# Minibinder design against a Succinatimonas hippei DEAD/DEAH box helicase

The binder covers two neighbouring surfaces of this helicase: the exposed edge of a strand near the end of the chain, and a largely hydrophobic helical face bordered by loops and charged residues. All structures and binding outcomes described here come from computation, and none has been measured.

Target sequence, possibly a single domain of the protein: MYVTFNAKSDSAELLSNILIFDSARNNLIVKDILDCVDCFNTILVLTERKSHIDVFYQYLKGQCQVVAICGEDSQKSRMQKFNQIKKGDFTVVLSTGQFFGEGVDISTIECLFIVYPFSFKGKLVQYIGRVMRSKNSPCVYDY

Starting binder, 79 residues: MEIINRRFYGPYSFDEMIERIEKGDADNSEVLHFIIMVVLYGVSLEEKKRLFEVVRKHPYNSLVLFALKILEERIKEQQ

Backbone model:
């Protein structure tokens, strides 16, 4: 059987980078996050790209208790971060969706920032939305 | 649950946004972000064609035109 693979289009990656590195958009998101840190115990900022996490971490470090979680963390490091989140050591969690594939309970998340385009039919966003609905006054910022 | 819409192109449906672009009510930033979202989401070929046709009628900046060219390439790939 003969199988042909087409190369992935680089043009969609260029548009993704335009979005990720848009300073006006990122500044709006950061301002909204910082306005929320006194209102919620735990805020999740959800994106698809590590480079996007790095952008927000540089803006937010030193201004709030922020932690970054992505698939490049060692398993030991990620588990330590999860334990600290559960203990309330961090207010803002910057993460990609890979974080949830390890069975971490996100029931403590009170506010969700969707800062990258996800399909609304995606199982991850639907799962997070259901878990958050079991809380009083859950909030979602959609960018 | 409260949903707060912060999208640069506002809380508009696809059809509402097409109407705003046609009337010239959308600026460069709104149109750029709408094209990016359309390319990254899987919208229909017909929806992509409608967006392409209304955007090209207006004098948008070079970044919008770059995104529009990419949208056009996506349309051609689906035909």
């Amino acid at each position: 059987m003969y199988v042909t693979f087409n190369a992935k289009s680089d043009s969609a990656e260029l548009l993704s980078n335009i979005l990720i590195f848009d300073s006006a958009r990122n500044n709006l998101i950061v301002k909204d996050i910082l306005d929320c840190v006194d209102c919620f115990n735990t805020i999740l900022v959800l994106t698809e790209r590590k480079s996007h996490i790095d952008v927000f971490y540089q803006y937010l470090k030193g201004q709030c208790q922020v932690v970054a979680i992505c698939g490049e963390d060692s398993q030991k490091s990620r588990m330590q971060k999860f334990n600290q989140i559960k203990k309330g050591d961090f207010t803002v969690v910057l993460s990609t969706g890979q974080f949830f594939g390890e069975g971490v309970d996100i029931s403590t998340i009170e506010c969700l920032f969707i800062v990258y385009p996800f399909s609304f039919k995606g199982k991850l966003v639907q799962y997070i939305g259901r878990v958050m609905r079991s809380k009083n006054s859950p909030c979602v910022y959609d960018y | 649950m409260e949903i707060i819409n912060r999208r640069f192109y506002g809380p508009y449906s696809f059809d509402e946004m097409i109407e705003r672009i046609e009337k010239g009510d959308a600026d460069n930033s709104e149109v750029l972000h709408f094209i990016i979202m359309v390319v990254l989401y899987g919208v229909s070929l017909e929806e992509k064609k409608r967006l392409f046709e209304v955007v090209r009628k207006h004098p948008y900046n070079s970044l919008v035109l770059f995104a529009l060219k990419i949208l056009e390439e996506r349309i051609k790939e689906q035909q």

The binder's first strand pairs with target Pro138, Val140 and Asp142 through backbone hydrogen bonds. Its second and fourth helices lie against target Leu14, Leu15 and Ile18, with the second also reaching the loop around target Pro117. Each mutant is built on and compared with the template, meaning the best design so far.

## Ser29Arg + His33Tyr + Phe66Leu

This mutant is predicted to improve binding. In the binder's second helix, Ser29 has no steady contact, whereas Arg29 forms a salt bridge with target Asp22. Tyr33 keeps the histidine's hydrogen bond to that aspartate, and its larger ring also packs against target Leu19 and Arg25. In the fourth helix, Leu66 retains target Leu14 but loses Ile18.

The added contacts around Asp22 plausibly account for the gain, though three simultaneous changes cannot be credited separately. All three enter the template.

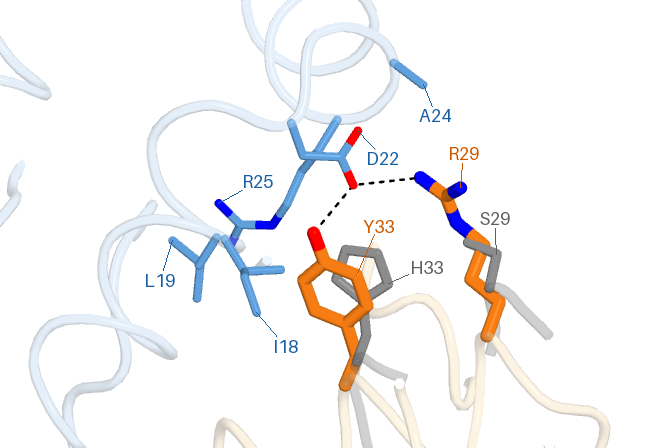
His33Tyr and Ser29Arg near target Leu19, Asp22 and Arg25, with old side chains in gray, new ones in orange and target residues in blue. Only one of the repeated predictions is pictured each time, with dashes for its possible hydrogen bonds; a bond that most other predictions lack is treated as absent in the text.

## Arg7Asn + Tyr33Val + Glu73Tyr

These mutations produce much weaker predicted binding, with no reliable placement of the binder on the target. The template's Arg7 forms a salt bridge with target Asp142, its Tyr33 hydrogen-bonds to target Asp22, and its Glu73 to target Ser11. Asparagine lacks the charge and valine cannot hydrogen-bond through its side chain, but the new contacts are unknown and the cause remains open.

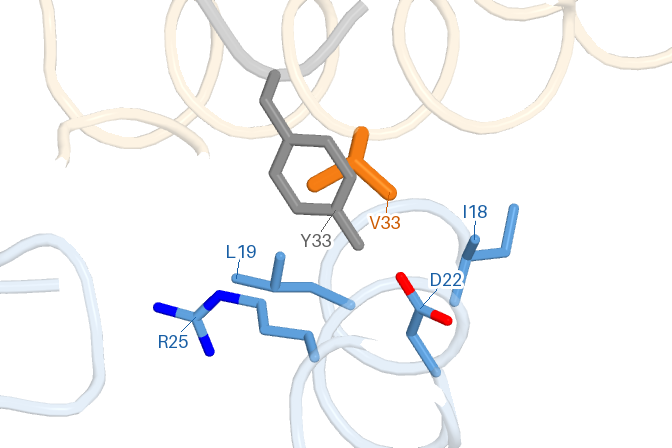
Tyr33Val beside target Ile18, Leu19, Asp22 and Arg25.

## Asn5Ser + Arg6Leu + Arg74Lys

This combination is expected to lower affinity sharply. Binder positions 5 and 74 only graze the target, before and after. Leu6, just past the binder's strand, preserves the backbone hydrogen bond to target Asp142 and the packing on Tyr141 and Tyr143, but cannot replace arginine's salt bridge to target Asp32. Binder Arg7 also stops packing on Asp142. The missing charge pair is the likeliest cause.

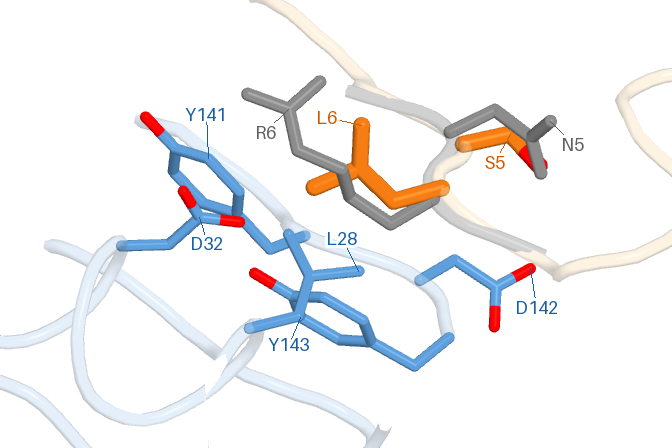
Arg6Leu and Asn5Ser with target Asp32, Tyr141, Asp142 and Tyr143.

## Ile4Val + Tyr33Ala

In the model, this pair seems to hurt binding badly. Val4 maintains the strand pairing and touches target Tyr141, but no longer reaches Cys139. Ala33 loses all of tyrosine's contacts, and the salt bridge from binder Arg29 to target Asp22 disappears too, as does the packing of binder Leu40 on target Ala12. Binder Glu2 and Tyr41 pick up new packing, evidently too little to compensate. Tyrosine may help hold the neighbouring arginine in place.

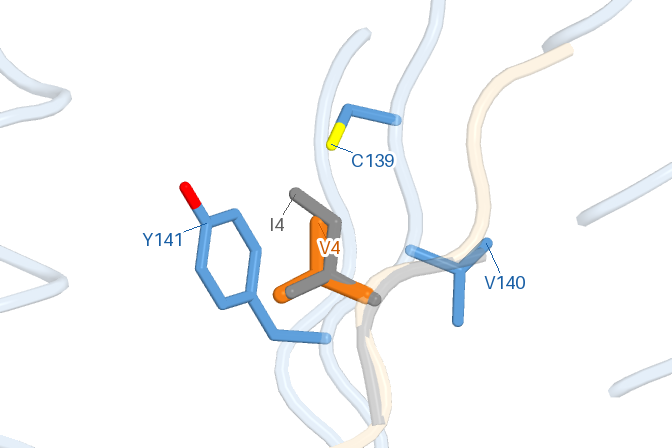
Ile4Val against target Cys139, Val140 and Tyr141.

## Arg29Tyr + Leu40Tyr + Tyr41Leu

The predicted effect here is a large reduction in binding. Tyr29 gives up the salt bridge to target Asp22. Binder Leu40 nestles among target Ala12, Ser16, Tyr116 and Pro117, and tyrosine exchanges that packing for a hydrogen bond to Ser16, suggesting that the ring fits poorly. Leu41 loses target Phe118 and only brushes Ser119. Any of the three could contribute.

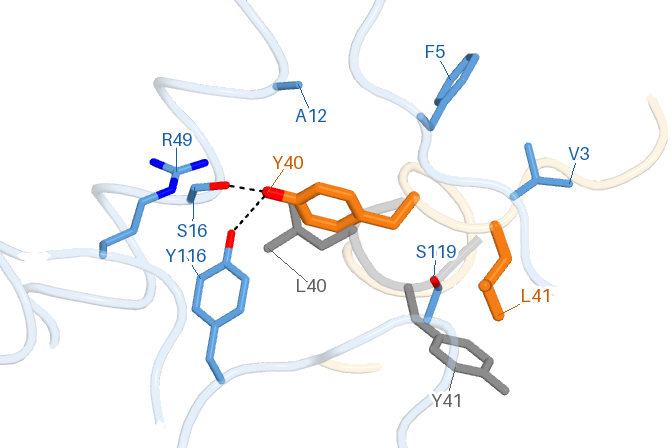
Leu40Tyr and Tyr41Leu near target Ala12, Ser16, Tyr116 and Ser119.

## Val39Ile + Leu40Gln

Much weaker binding is computed for this pair in the second helix. Ile39, although larger than valine, makes less contact with target Leu15. Gln40 keeps only target Pro117 from leucine's partners, and binder Ile36 loses target Ile18. A polar amide probably suits this mostly nonpolar hollow poorly, and the extra bulk next door may shift the helix.

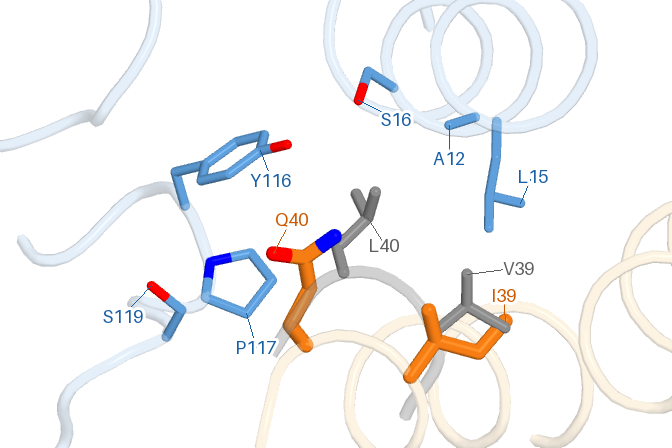
Leu40Gln and Val39Ile among target Ala12, Leu15, Ser16, Tyr116 and Pro117.

## Leu63Ile

Leu63Ile is expected to leave affinity about where it is. Leucine, in the fourth helix, makes only glancing contact with target Ile18, and isoleucine makes no steady contact. Binder Glu77 also stops packing on target Lys8, at no evident cost. The template keeps Leu63.

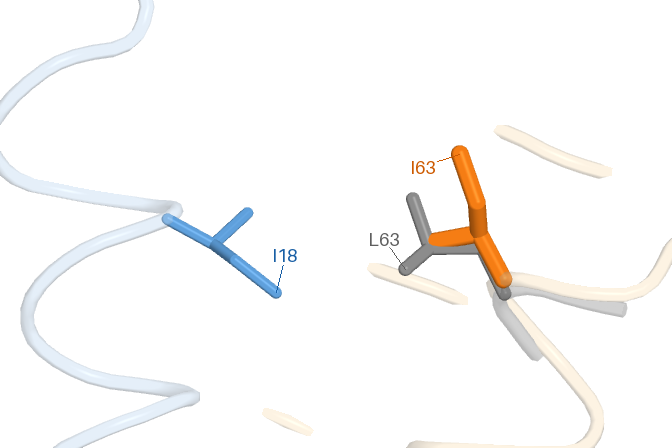
Leu63Ile beside target Ile18.

## Arg29Glu + Tyr33Gln + Glu77Asp

These changes seem very damaging to modelled binding. Glu29 puts a negative charge next to target Asp22, probably turning attraction into repulsion. Gln33 still hydrogen-bonds to Asp22 but lacks the ring that packs on target Leu19 and Arg25. In the fourth helix, the shorter Asp77 loses glutamate's salt bridge to target Lys8.

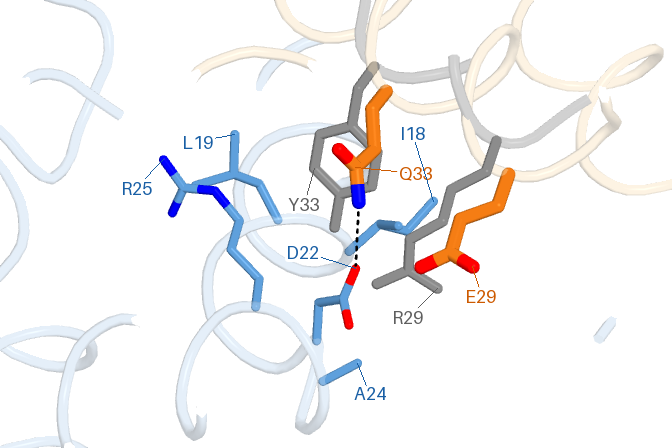
Tyr33Gln and Arg29Glu around target Leu19, Asp22 and Arg25.

## Tyr41Arg

Relative to the template, Tyr41Arg improves predicted binding. Both side chains pack on target Phe118 from the second helix, and no new salt bridge appears, so the contacts do not explain the gain. A flexible, charged side chain may simply suit this edge of the interface. Arg41 joins the template.

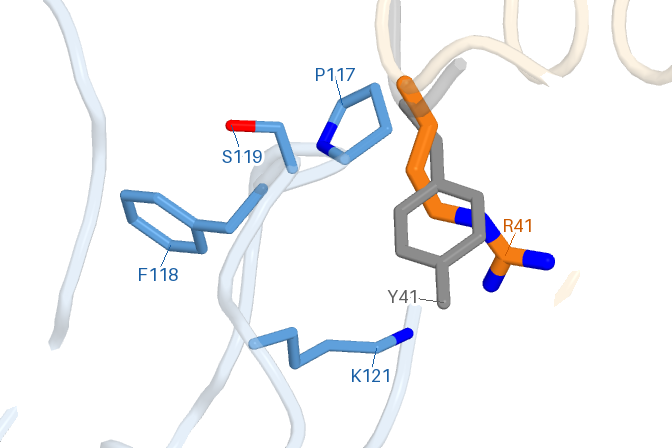
Tyr41Arg beside target Pro117, Phe118, Ser119 and Lys121.

## Tyr33His + Leu51Val + Leu66Phe

This mutant gives weaker predicted binding. It restores two starting residues while keeping binder Arg29. His33 hydrogen-bonds to target Asp22 and packs against it, but loses Leu19 and Arg25. Phe66 regains target Ile18, and binder Met1 and Phe8 add contacts with target Met132 and Ala24, respectively.

The decline fits a preference for tyrosine at 33. However, position 66 also changes, and position 51, in the third helix and without steady target contact, could act through the binder's fold.

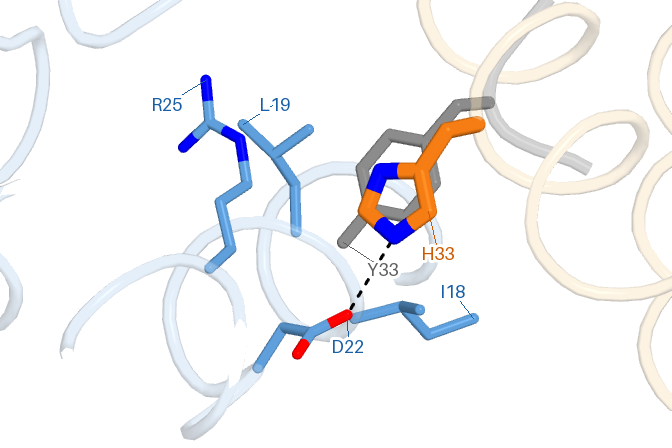
Tyr33His near target Ile18, Leu19, Asp22 and Arg25.

## Ile4Trp + Arg29Asn + Arg41His

Affinity is expected to fall steeply with these mutations. Trp4 keeps isoleucine's strand pairing and its packing on target Cys139 and Tyr141. His41 shifts its packing from target Phe118 to Pro117 and hydrogen-bonds to the Phe118 backbone. Asn29 loses the salt bridge to target Asp22. That is the clearest loss, although removing Arg41 or crowding the strand may add to it.

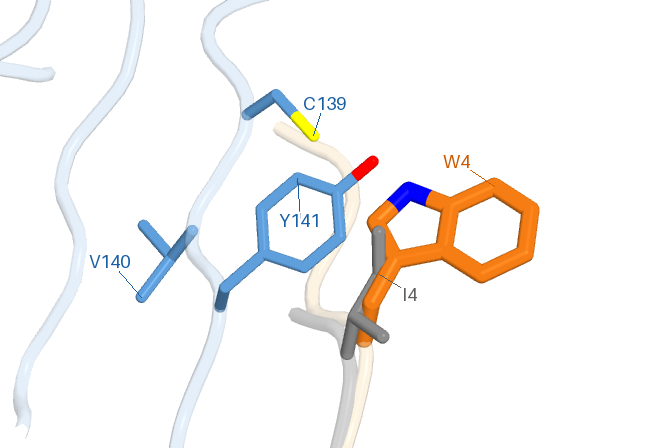
Ile4Trp against target Cys139, Val140 and Tyr141.

## Met1Val

Met1Val seems not to matter for predicted binding. Methionine packs on target Gly129, Pro138 and Val140, while valine keeps Pro138 and adds packing and a backbone hydrogen bond with Ser137. Binder Ile3 and Arg41 gain contacts with target Met132 and Phe120, respectively. The terminus apparently has comparable ways to settle, and Met1 stays.

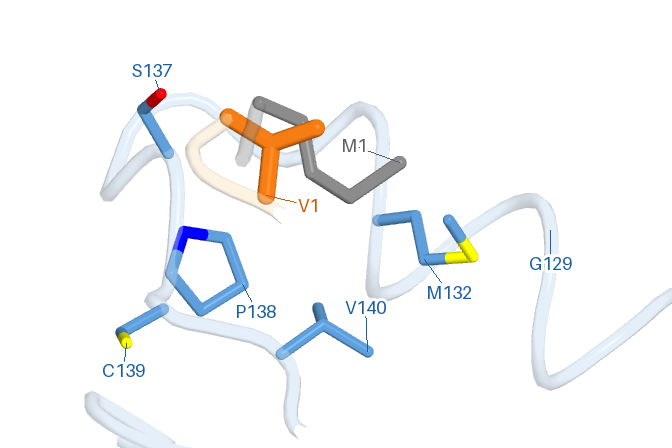
Met1Val near target Gly129, Met132, Ser137, Pro138 and Val140.

## Arg29Met

On its own, Arg29Met reduces predicted binding. Methionine is long and flexible like arginine, but it is uncharged and makes no steady contact in place of the salt bridge to target Asp22. This single change supports a role for the charge. The decline is smaller than in the combined mutants that replace Arg29, suggesting that their other mutations, or the particular replacement, cost something too.

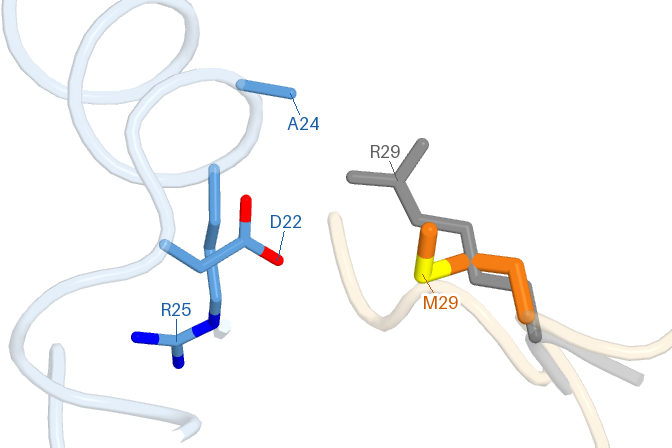
Arg29Met near target Asp22, Ala24 and Arg25.

## Met37Asn + Val43Ala

Together these produce tighter predicted binding. Position 37, in the second helix, only skims target Pro117 with either side chain, and loop position 43 has no steady contact. The one gain is packing between binder Arg6 and target Tyr141, which earlier templates also show, so the contacts offer little explanation. Both mutations are carried forward.

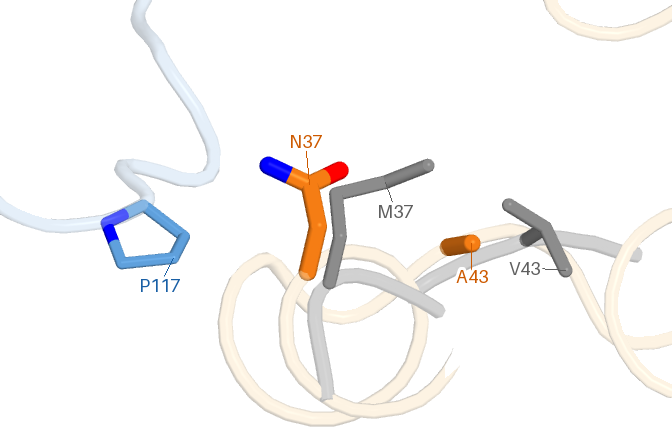
Met37Asn and Val43Ala, with target Pro117.

## Arg6Trp

Arg6Trp is expected to lower affinity greatly. Tryptophan keeps the backbone hydrogen bond to target Asp142 and the packing on Tyr143, trades Tyr141 for Leu28, and loses the salt bridge to Asp32. Leucine at this position loses the same bridge, which suggests that hydrophobic contact cannot stand in for the charge.

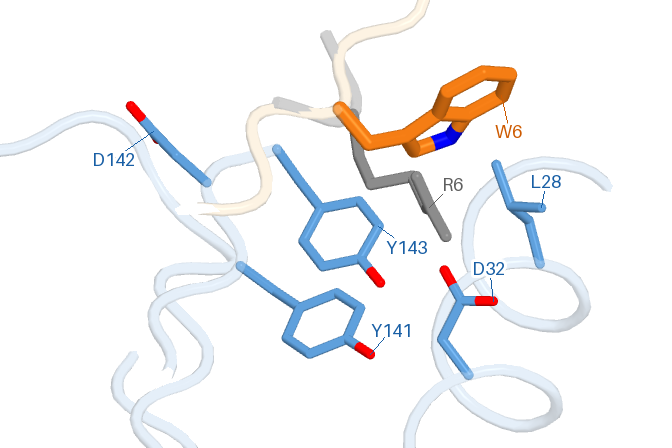
Arg6Trp among target Leu28, Asp32, Tyr141 and Tyr143.

## Ser13Thr

This conservative change seems to make no real difference to modelled binding. Neither serine nor threonine at this binder loop position makes steady contact with the target, and the template keeps Ser13.

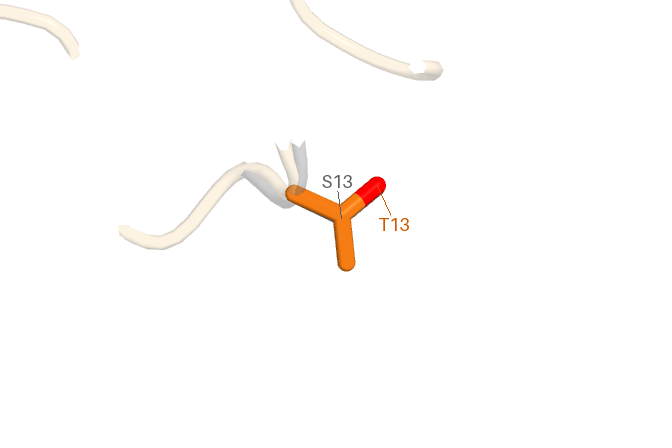
Ser13Thr, with no target residue close enough to be drawn.

## The resulting design

The best design carries Ser29Arg + His33Tyr + Met37Asn + Tyr41Arg + Val43Ala + Phe66Leu. It is predicted to bind far better than the starting binder, through a confidently modelled interface.

Final sequence: MEIINRRFYGPYSFDEMIERIEKGDADNREVLYFIINVVLRGASLEEKKRLFEVVRKHPYNSLVLLALKILEERIKEQQ

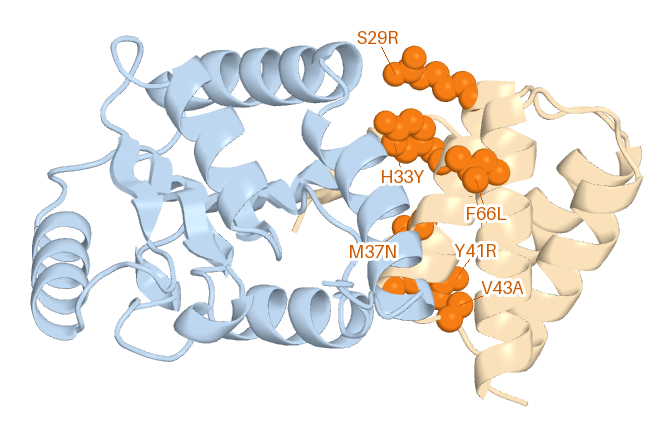
The final complex, with the target in pale blue, the binder in pale orange and side chains that differ from the start as orange spheres.

## What the target wants from a binder

The predictions favor a strand paired with the target's edge from Pro138 to Asp142, with binder Ile4 over target Cys139 and Tyr141. They also favor arginines facing the target's aspartates. Single mutations support binder Arg6 against target Asp32 and binder Arg29 against target Asp22, while the case for binder Arg7 against target Asp142 is less direct.

On the helical face, the favored design places Tyr33 where it can both hydrogen-bond to target Asp22 and pack on Leu19 and Arg25. Binder Ile36, Val39, Leu40, Leu66 and Ile70 cover the hydrophobic patch around target Leu14 and Leu15 with aliphatic side chains. The evidence for these positions comes from combined mutants or from contacts alone. At binder position 41, beside target Pro117 and Phe118, arginine is predicted to outperform tyrosine, while positions 1, 13 and 63 tolerate the conservative changes tried.

The predictions argue against removing the positive charge at binder position 6 or 29, and against placing an acid beside target Asp22. More tentatively, they disfavor shrinking Tyr33 or replacing Leu40 with a polar or bulky aromatic residue.